# A helical minibinder against a mycobacterial ATPase domain protein

The starting design is a 70-residue minibinder that lays its second and third helices against the target, a histidine kinase/HSP90-like ATPase domain-containing protein from Mycobacteriaceae.

Target sequence: MADSDEEMIFLDDVLVQHAGWLRLNTALSIRTDLRPTYVVGDAATLNRAVAALVDQARCNAVSAIELVVYRRDAQAVIIVRDDGPHITVANAGRMLSPERHSSLELAARIIATHGGTLAVAGSGACKNAVSVRLPSTRQSLRNSAVPNGISVGD

Starting binder sequence: FSLEHVYELLEILKKHSETIYKRDKEKVEEFKGESPSVIKAIGKNIINKLEKLGVKDEKVKELREIAEND

Here is the predicted structure of the unmutated complex.
Amino acid sequence: MADSDEEMIFLDDVLVQHAGWLRLNTALSIRTDLRPTYVVGDAATLNRAVAALVDQARCNAVSAIELVVYRRDAQAVIIVRDDGPHITVANAGRMLSPERHSSLELAARIIATHGGTLAVAGSGACKNAVSVRLPSTRQSLRNSAVPNGISVGD
Amino acid sequence: FSLEHVYELLEILKKHSETIYKRDKEKVEEFKGESPSVIKAIGKNIINKLEKLGVKDEKVKELREIAEND
């Protein structure tokens, strides 16, 4: 039996709303591939995490953002890409520092609390990508003992 | 609360928003084999969307009560 205060959040619905907002309020070209995907957790904080991912991309993008969500192997995968300046290893580390209280650091904390991981890919690539993986099962991750690591990769 | 209730909600949704209906139908078809708790969550999610659209259908209120009490 799952904890009574956890909710199922449909990430595809959340991202559809963000895509709509971006299309209405920015000049950016917005591409989406949003497949039915759910996670179980605190709806308020998970919504804040997704908003933070999208906001970071909005601030970095020059002309385009891509929003992807899908479920594979009982994991939810979110990928947010933008065409702005790539995020160096040093900048990614600084952005994810607890002292900075950045949008991306907030997202990473919330994701880790839910048993997931957040990775930033920018070094060596032409485009930036932030990817998130979260458990997509009915079962709570109450046996996840430590926060998942934050990684910066190629 | 059951999958039949979800299909009733989808039919109401279709009358009020073809765009939302198409996405939610895809979600129902993807997850229709899941546990009762997932099915109920989908139902509540559709009810929330209908309420945001201002739908006043008495069936929506009835189904919300069933979902909340189950």

The binder's Lys27, Ala41, Ile42 and Asn45 gather around Phe10 on a target strand, while its Val38 and Ala41 meet the nearby Met8. Binder Arg23, Lys27 and Lys49 form salt bridges with an acidic helical patch, target Asp12 and Asp13. Binder helix 2 also covers the target's loop residue Pro36, and toward the edge, binder Glu34 and Ser37 reach target Arg71 and Arg138, respectively.

All structures and binding effects here are computed, not measured, and may be mistaken. Each trial makes a substitution in the reference, the best design up to that point, and is compared with it.

## 1. Tyrosine in place of Ala41

With tyrosine at this helix 3 position, the design is far less likely to bind, by the model. Alanine rests against target Met8 and Phe10, whereas tyrosine meets Met8 and Arg138 and loses Phe10. The ring is probably too large for the space that the methyl group fills. Alanine stays.

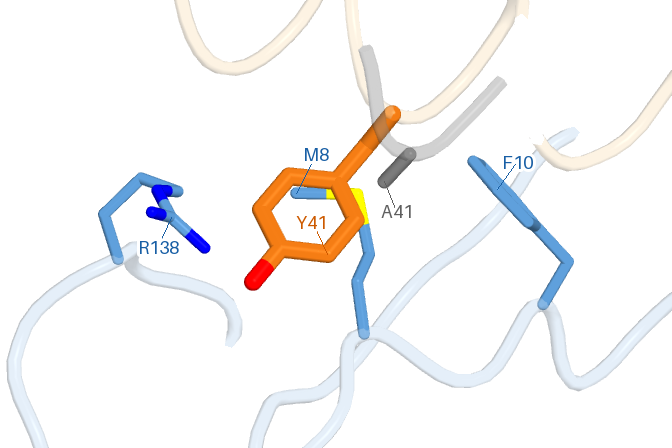
Tyrosine (orange) in place of binder Ala41 (gray), with target Met8, Phe10 and Arg138 (blue). These views use one predicted model apiece and draw its polar contacts as dashes; a bond that most other predictions lack is treated as absent in the text.

## 2. Leucine in place of Ser37

Leucine in helix 3 leaves the predicted chance of binding about the same. Serine's hydrogen bond to target Arg138 gives way to a glancing contact, which suggests that the bond contributes little. The reference keeps serine.

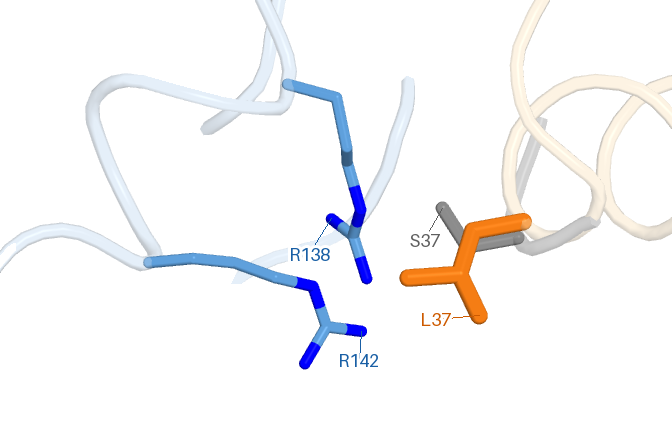
Leucine in place of binder Ser37, with target Arg138 and Arg142.

## 3. Aspartate in place of Asn45

The model finds binding far less likely with aspartate at this helix 3 position. Both side chains lie against target Phe10, but asparagine hydrogen-bonds to target Asp13, while aspartate brings a negative charge close to it. Binder Lys27 also loses its salt bridge to target Asp12. Since the shape hardly changes, repulsion and the loss of a hydrogen-bond donor are the likely causes. Asparagine is retained.

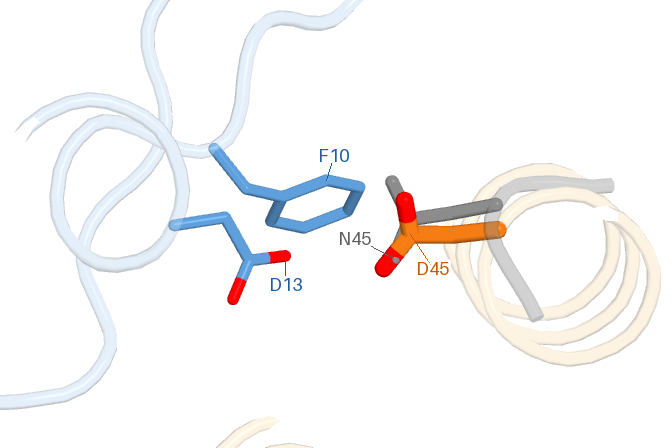
Aspartate in place of binder Asn45, with target Phe10 and Asp13.

## 4. Glutamine in place of Glu26

Glutamine in helix 2 makes the design neither more nor less likely to bind, by the model. It leans on target Pro36 just as glutamate does, so this contact appears not to need a charge. The reference is unchanged.

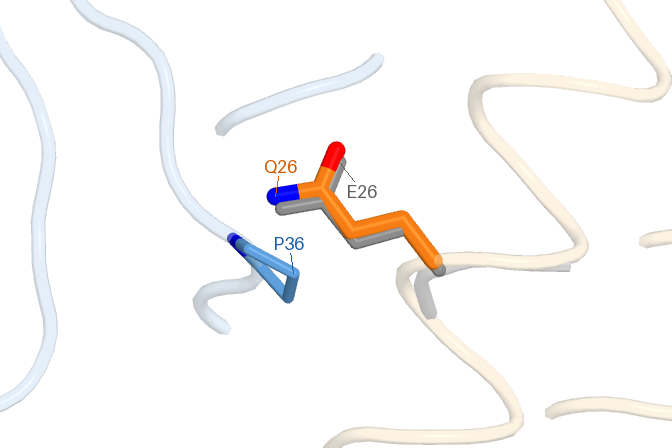
Glutamine in place of binder Glu26, with target Pro36.

## 5. Tyrosine in place of Ser35

Predicted binding holds steady with tyrosine in the loop before helix 3. Serine has no lasting target contact. The ring reaches target Arg138, but binder Ser37 loses its hydrogen bond to that arginine, so one peripheral contact may simply replace another. Tyrosine is not carried forward.

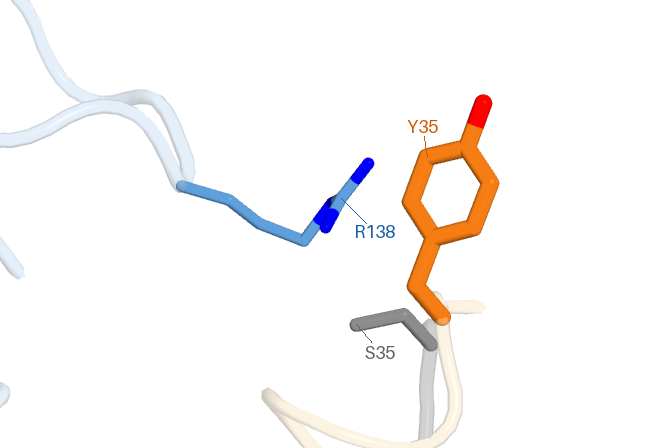
Tyrosine in place of binder Ser35, with target Arg138.

## 6. Histidine in place of Glu30

With histidine at this helix 2 position, the modelled likelihood of binding is essentially unchanged. Histidine preserves the contact with target Pro36. Elsewhere, binder Glu26 leaves Pro36, and binder Glu34 and Ser37 lose their links to target Arg71 and Arg138, suggesting that these outer contacts are dispensable. Glutamate remains.

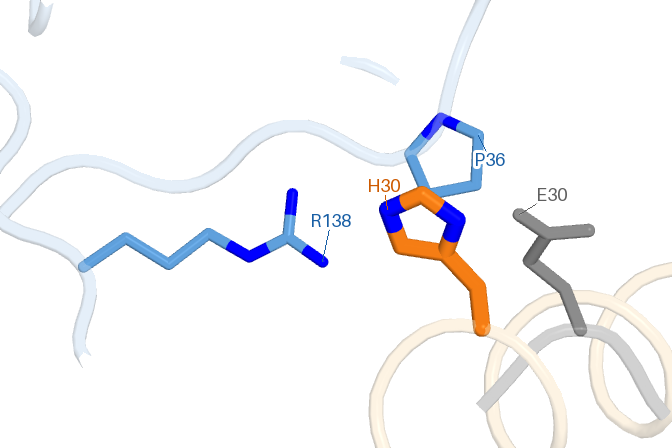
Histidine in place of binder Glu30, with target Pro36 and Arg138.

## 7. Phenylalanine in place of Lys56

Phenylalanine in this binder loop is about as likely to give binding as lysine, by the model. Neither makes steady contact with the target, so the added hydrophobic surface has no partner there. Lysine stays.

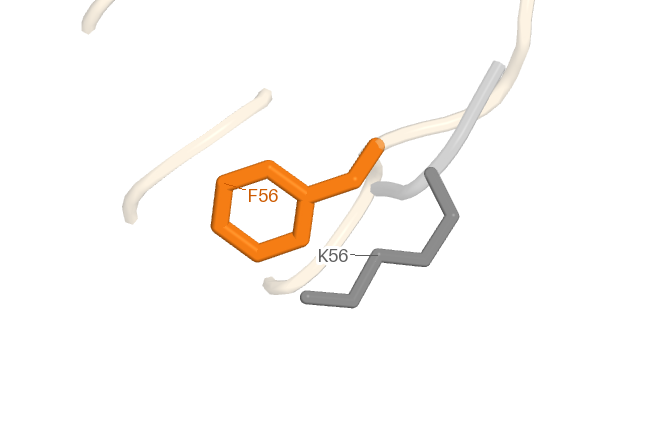
Phenylalanine in place of binder Lys56, with no target residue close enough to draw.

## 8. Proline in place of Ser37

The model sees no real difference in the chance of binding with proline here. The hydrogen bond to target Arg138 disappears, and no stable contact replaces it. Proline is probably tolerated because this position lies near the start of helix 3, where a backbone NH is less needed. Serine is kept.

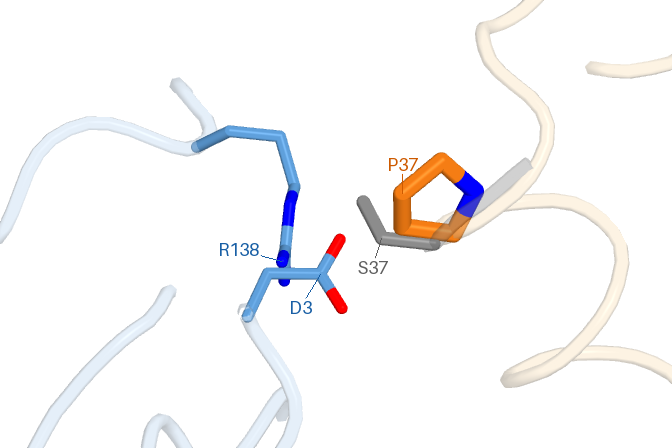
Proline in place of binder Ser37, with target Asp3 and Arg138.

## 9. Glutamine in place of Val38

Glutamine at this helix 3 position makes the design far less likely to bind, by the model. Valine sits against target Met8 and Arg138, but with glutamine the binder cannot be placed reliably, so its new contacts are unknown. A longer, polar side chain plausibly fits poorly beside the methionine. The reference keeps valine.

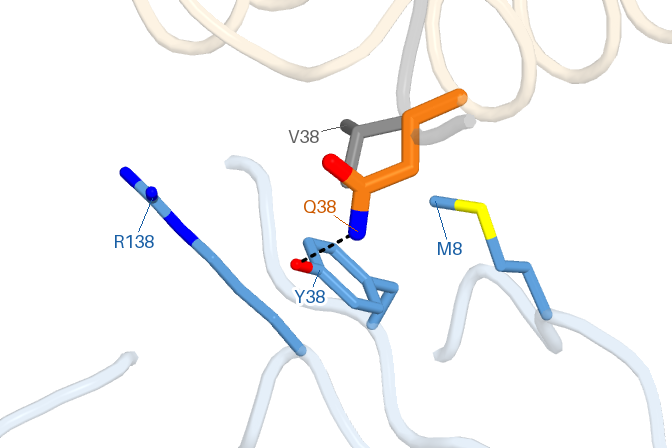
Glutamine in place of binder Val38, with target Met8, Tyr38 and Arg138.

## 10. Tyrosine in place of Lys27

Binding becomes far less likely in the model with tyrosine at this helix 2 position. Lysine lies against target Phe10 and Pro36 while its charged tip pairs with Asp12 and Asp13. The tyrosine variant has no trustworthy predicted arrangement on the target. A neutral ring cannot form those salt bridges, and its bulk may add to the problem. Tyrosine is dropped.

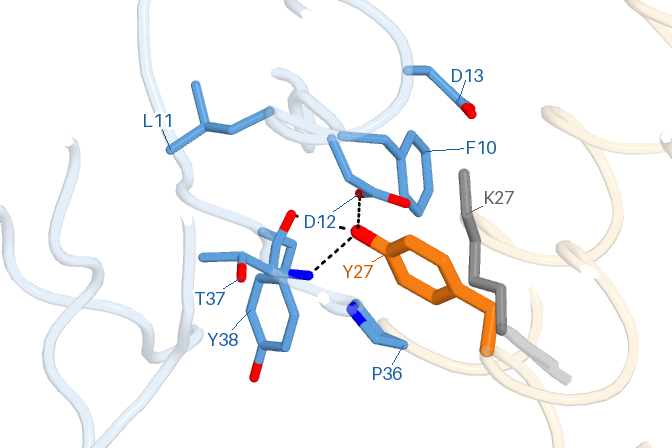
Tyrosine in place of binder Lys27, with target Phe10, Leu11, Asp12, Asp13, Pro36, Thr37 and Tyr38.

## 11. Arginine in place of Lys27

With arginine at the same position, the design is more likely to bind, by the model. It keeps lysine's contacts with target Phe10 and Pro36 and the salt bridges to Asp12 and Asp13, while binder Glu34 loses its bridge to target Arg71. The unchanged partners do not explain the gain, though arginine's broad guanidinium group may engage the aspartates better. The Arg27 design becomes the reference.

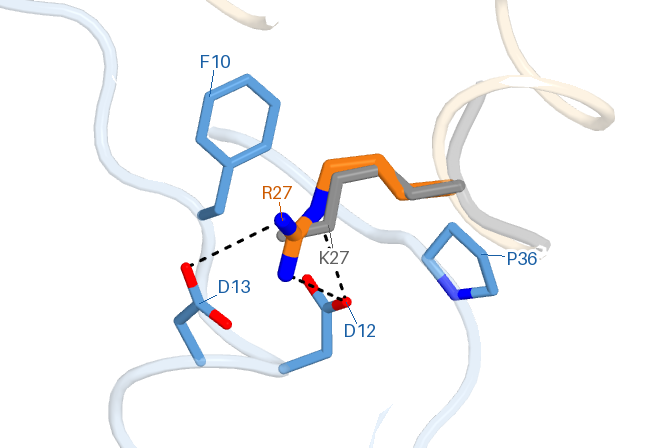
Arginine in place of binder Lys27, with target Phe10, Asp12, Asp13 and Pro36.

## 12. Glutamate in place of Ser37

Glutamate here makes binding more likely, according to the model. In the current reference, serine has no steady target contact, whereas glutamate lies against target Arg138 without forming a salt bridge. Binder Phe31 gains contact with target Arg71, and binder Glu34 recovers its bridge to Arg71 and hydrogen-bonds to target Tyr38. The benefit may come from a closer seating of this whole edge. The reference now carries Arg27 and Glu37.

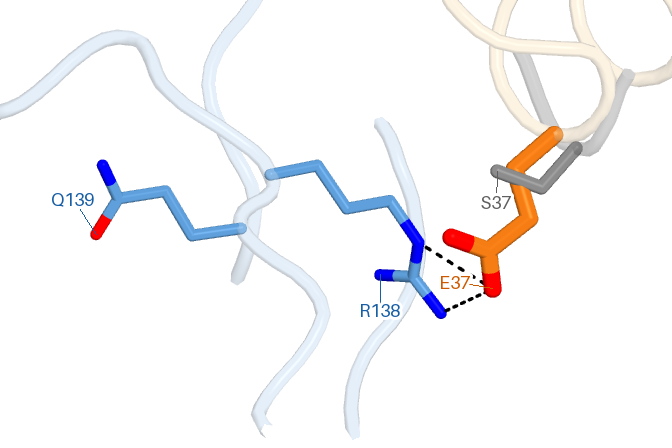
Glutamate in place of binder Ser37, with target Arg138 and Gln139.

## 13. Aspartate in place of Glu26

Shortening this side chain to aspartate leaves the predicted chance of binding much as it was. Aspartate only grazes target Pro36, and binder Glu34 loses its hydrogen bond to target Tyr38. Neither contact seems essential, and glutamate stays.

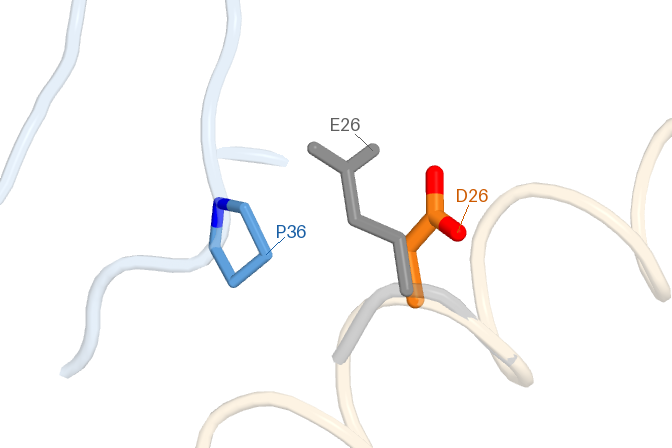
Aspartate in place of binder Glu26, with target Pro36.

## 14. Tyrosine in place of His16

By the model, tyrosine in helix 1 has no appreciable effect on the likelihood of binding. Like histidine, it makes no persistent contact with the target. The reference retains histidine.

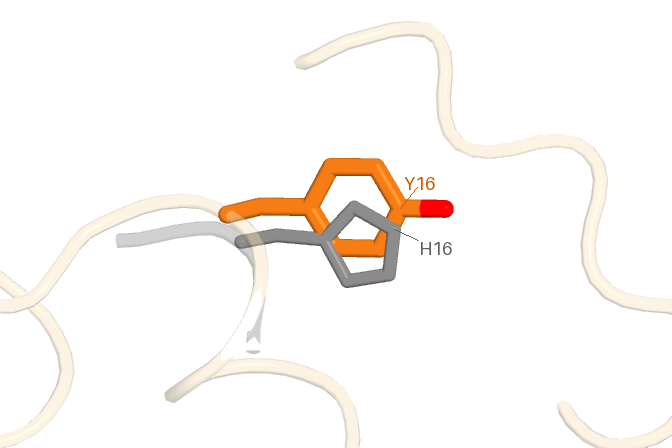
Tyrosine in place of binder His16, with no target residue close enough to draw.

## 15. Tyrosine in place of Lys49

The design with tyrosine at this helix 3 position is less likely to bind, by the model. Lysine forms a salt bridge with target Asp13, while tyrosine merely brushes target Gln17. Binder Arg23 picks up a bridge to Asp13, but this apparently does not make up for removing a positive charge beside the acidic patch. Lysine is kept.

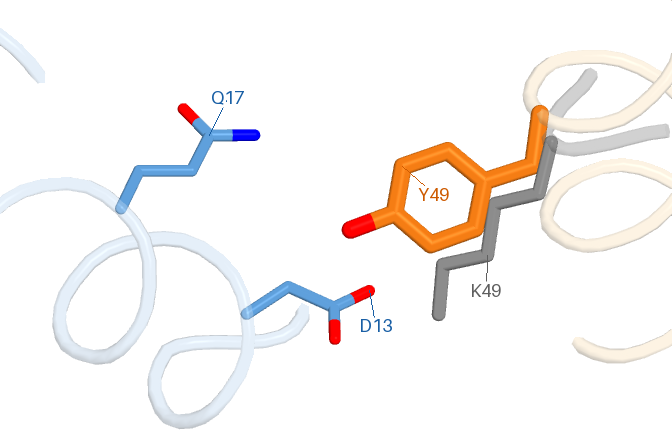
Tyrosine in place of binder Lys49, with target Asp13 and Gln17.

## 16. Proline in place of Glu26

Proline here makes binding less likely in the model. Contact with target Pro36 becomes faint, binder Arg23 loses its salt bridge to target Asp12, and binder Glu34 loses its hydrogen bond to target Tyr38. Aspartate weakened the same Pro36 and Tyr38 contacts without penalty, so the likelier cause is that proline distorts helix 2 and displaces Arg23. Glutamate remains.

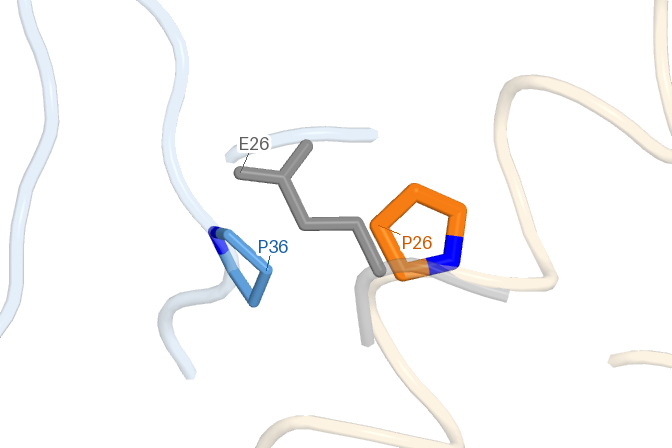
Proline in place of binder Glu26, with target Pro36.

## 17. Isoleucine in place of Arg27

With isoleucine, the model rates the design far less likely to bind. It touches target Phe10 and Asp12 but gives up Pro36 and the salt bridges to Asp12 and Asp13. Binder Glu34 also parts from target Tyr38 and Arg71, and binder Ala41 from Phe10. Together with the tyrosine result, this suggests that the position needs a long, positively charged side chain. Arginine stays.

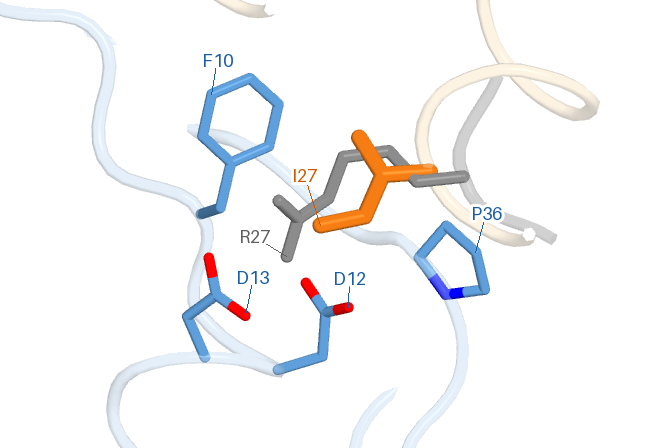
Isoleucine in place of binder Arg27, with target Phe10, Asp12, Asp13 and Pro36.

## 18. Tyrosine in place of Glu37

Tyrosine leaves the design about as likely to bind as the reference, by the model. It keeps contact with target Arg138 and adds Met8, while binder Glu34 loses its hydrogen bond to target Tyr38 and binder Ala41 leaves Phe10. A neutral residue thus matches glutamate, suggesting that reaching Arg138 matters more than carrying a negative charge. Glutamate is retained.

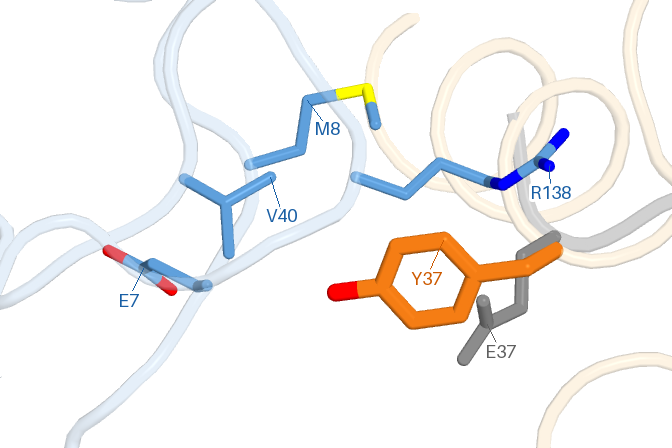
Tyrosine in place of binder Glu37, with target Glu7, Met8, Val40 and Arg138.

## The final design

The best design has arginine in place of Lys27 and glutamate in place of Ser37. By the model, it is far more likely to bind than the starting design, and its interface is predicted with confidence.

Final binder sequence: FSLEHVYELLEILKKHSETIYKRDKERVEEFKGESPEVIKAIGKNIINKLEKLGVKDEKVKELREIAEND

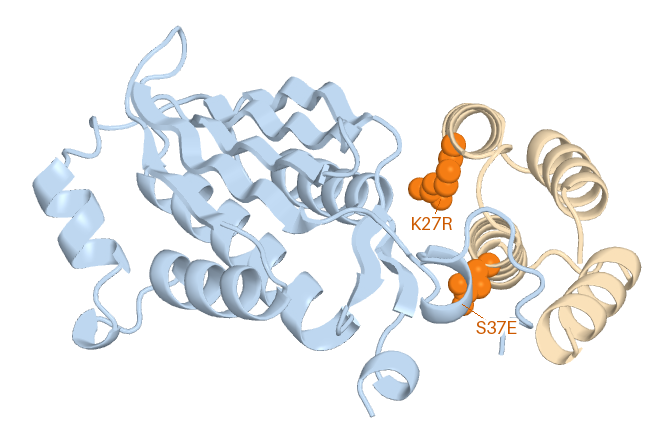
The final complex, with the target in pale blue, the binder in pale orange and the side chains that differ from the start as orange spheres.

## What this target wants from a binder

The predictions favor positive charge facing target Asp12 and Asp13. Binder position 27 is central, with arginine preferred to lysine: both can lie along target Phe10 and Pro36 and still reach the aspartates. Lysine at binder position 49 and neutral, hydrogen-bonding asparagine at 45 support the same patch.

Against target Met8 and Phe10, the predictions favor compact nonpolar side chains, namely binder Val38 and Ala41. Binder Arg23, Phe31 and Ile42 also sit in the interface, but no substitution tests them.

The edges are more permissive. Binder position 37 does well with glutamate or tyrosine reaching target Arg138, and positions 26 and 30 accept other polar residues beside target Pro36. The substitutions to avoid, by the model, are those that remove the positive charge at 27 or 49, or that put an acid at 45, a bulky ring at 41, a longer polar side chain at 38 or proline at 26.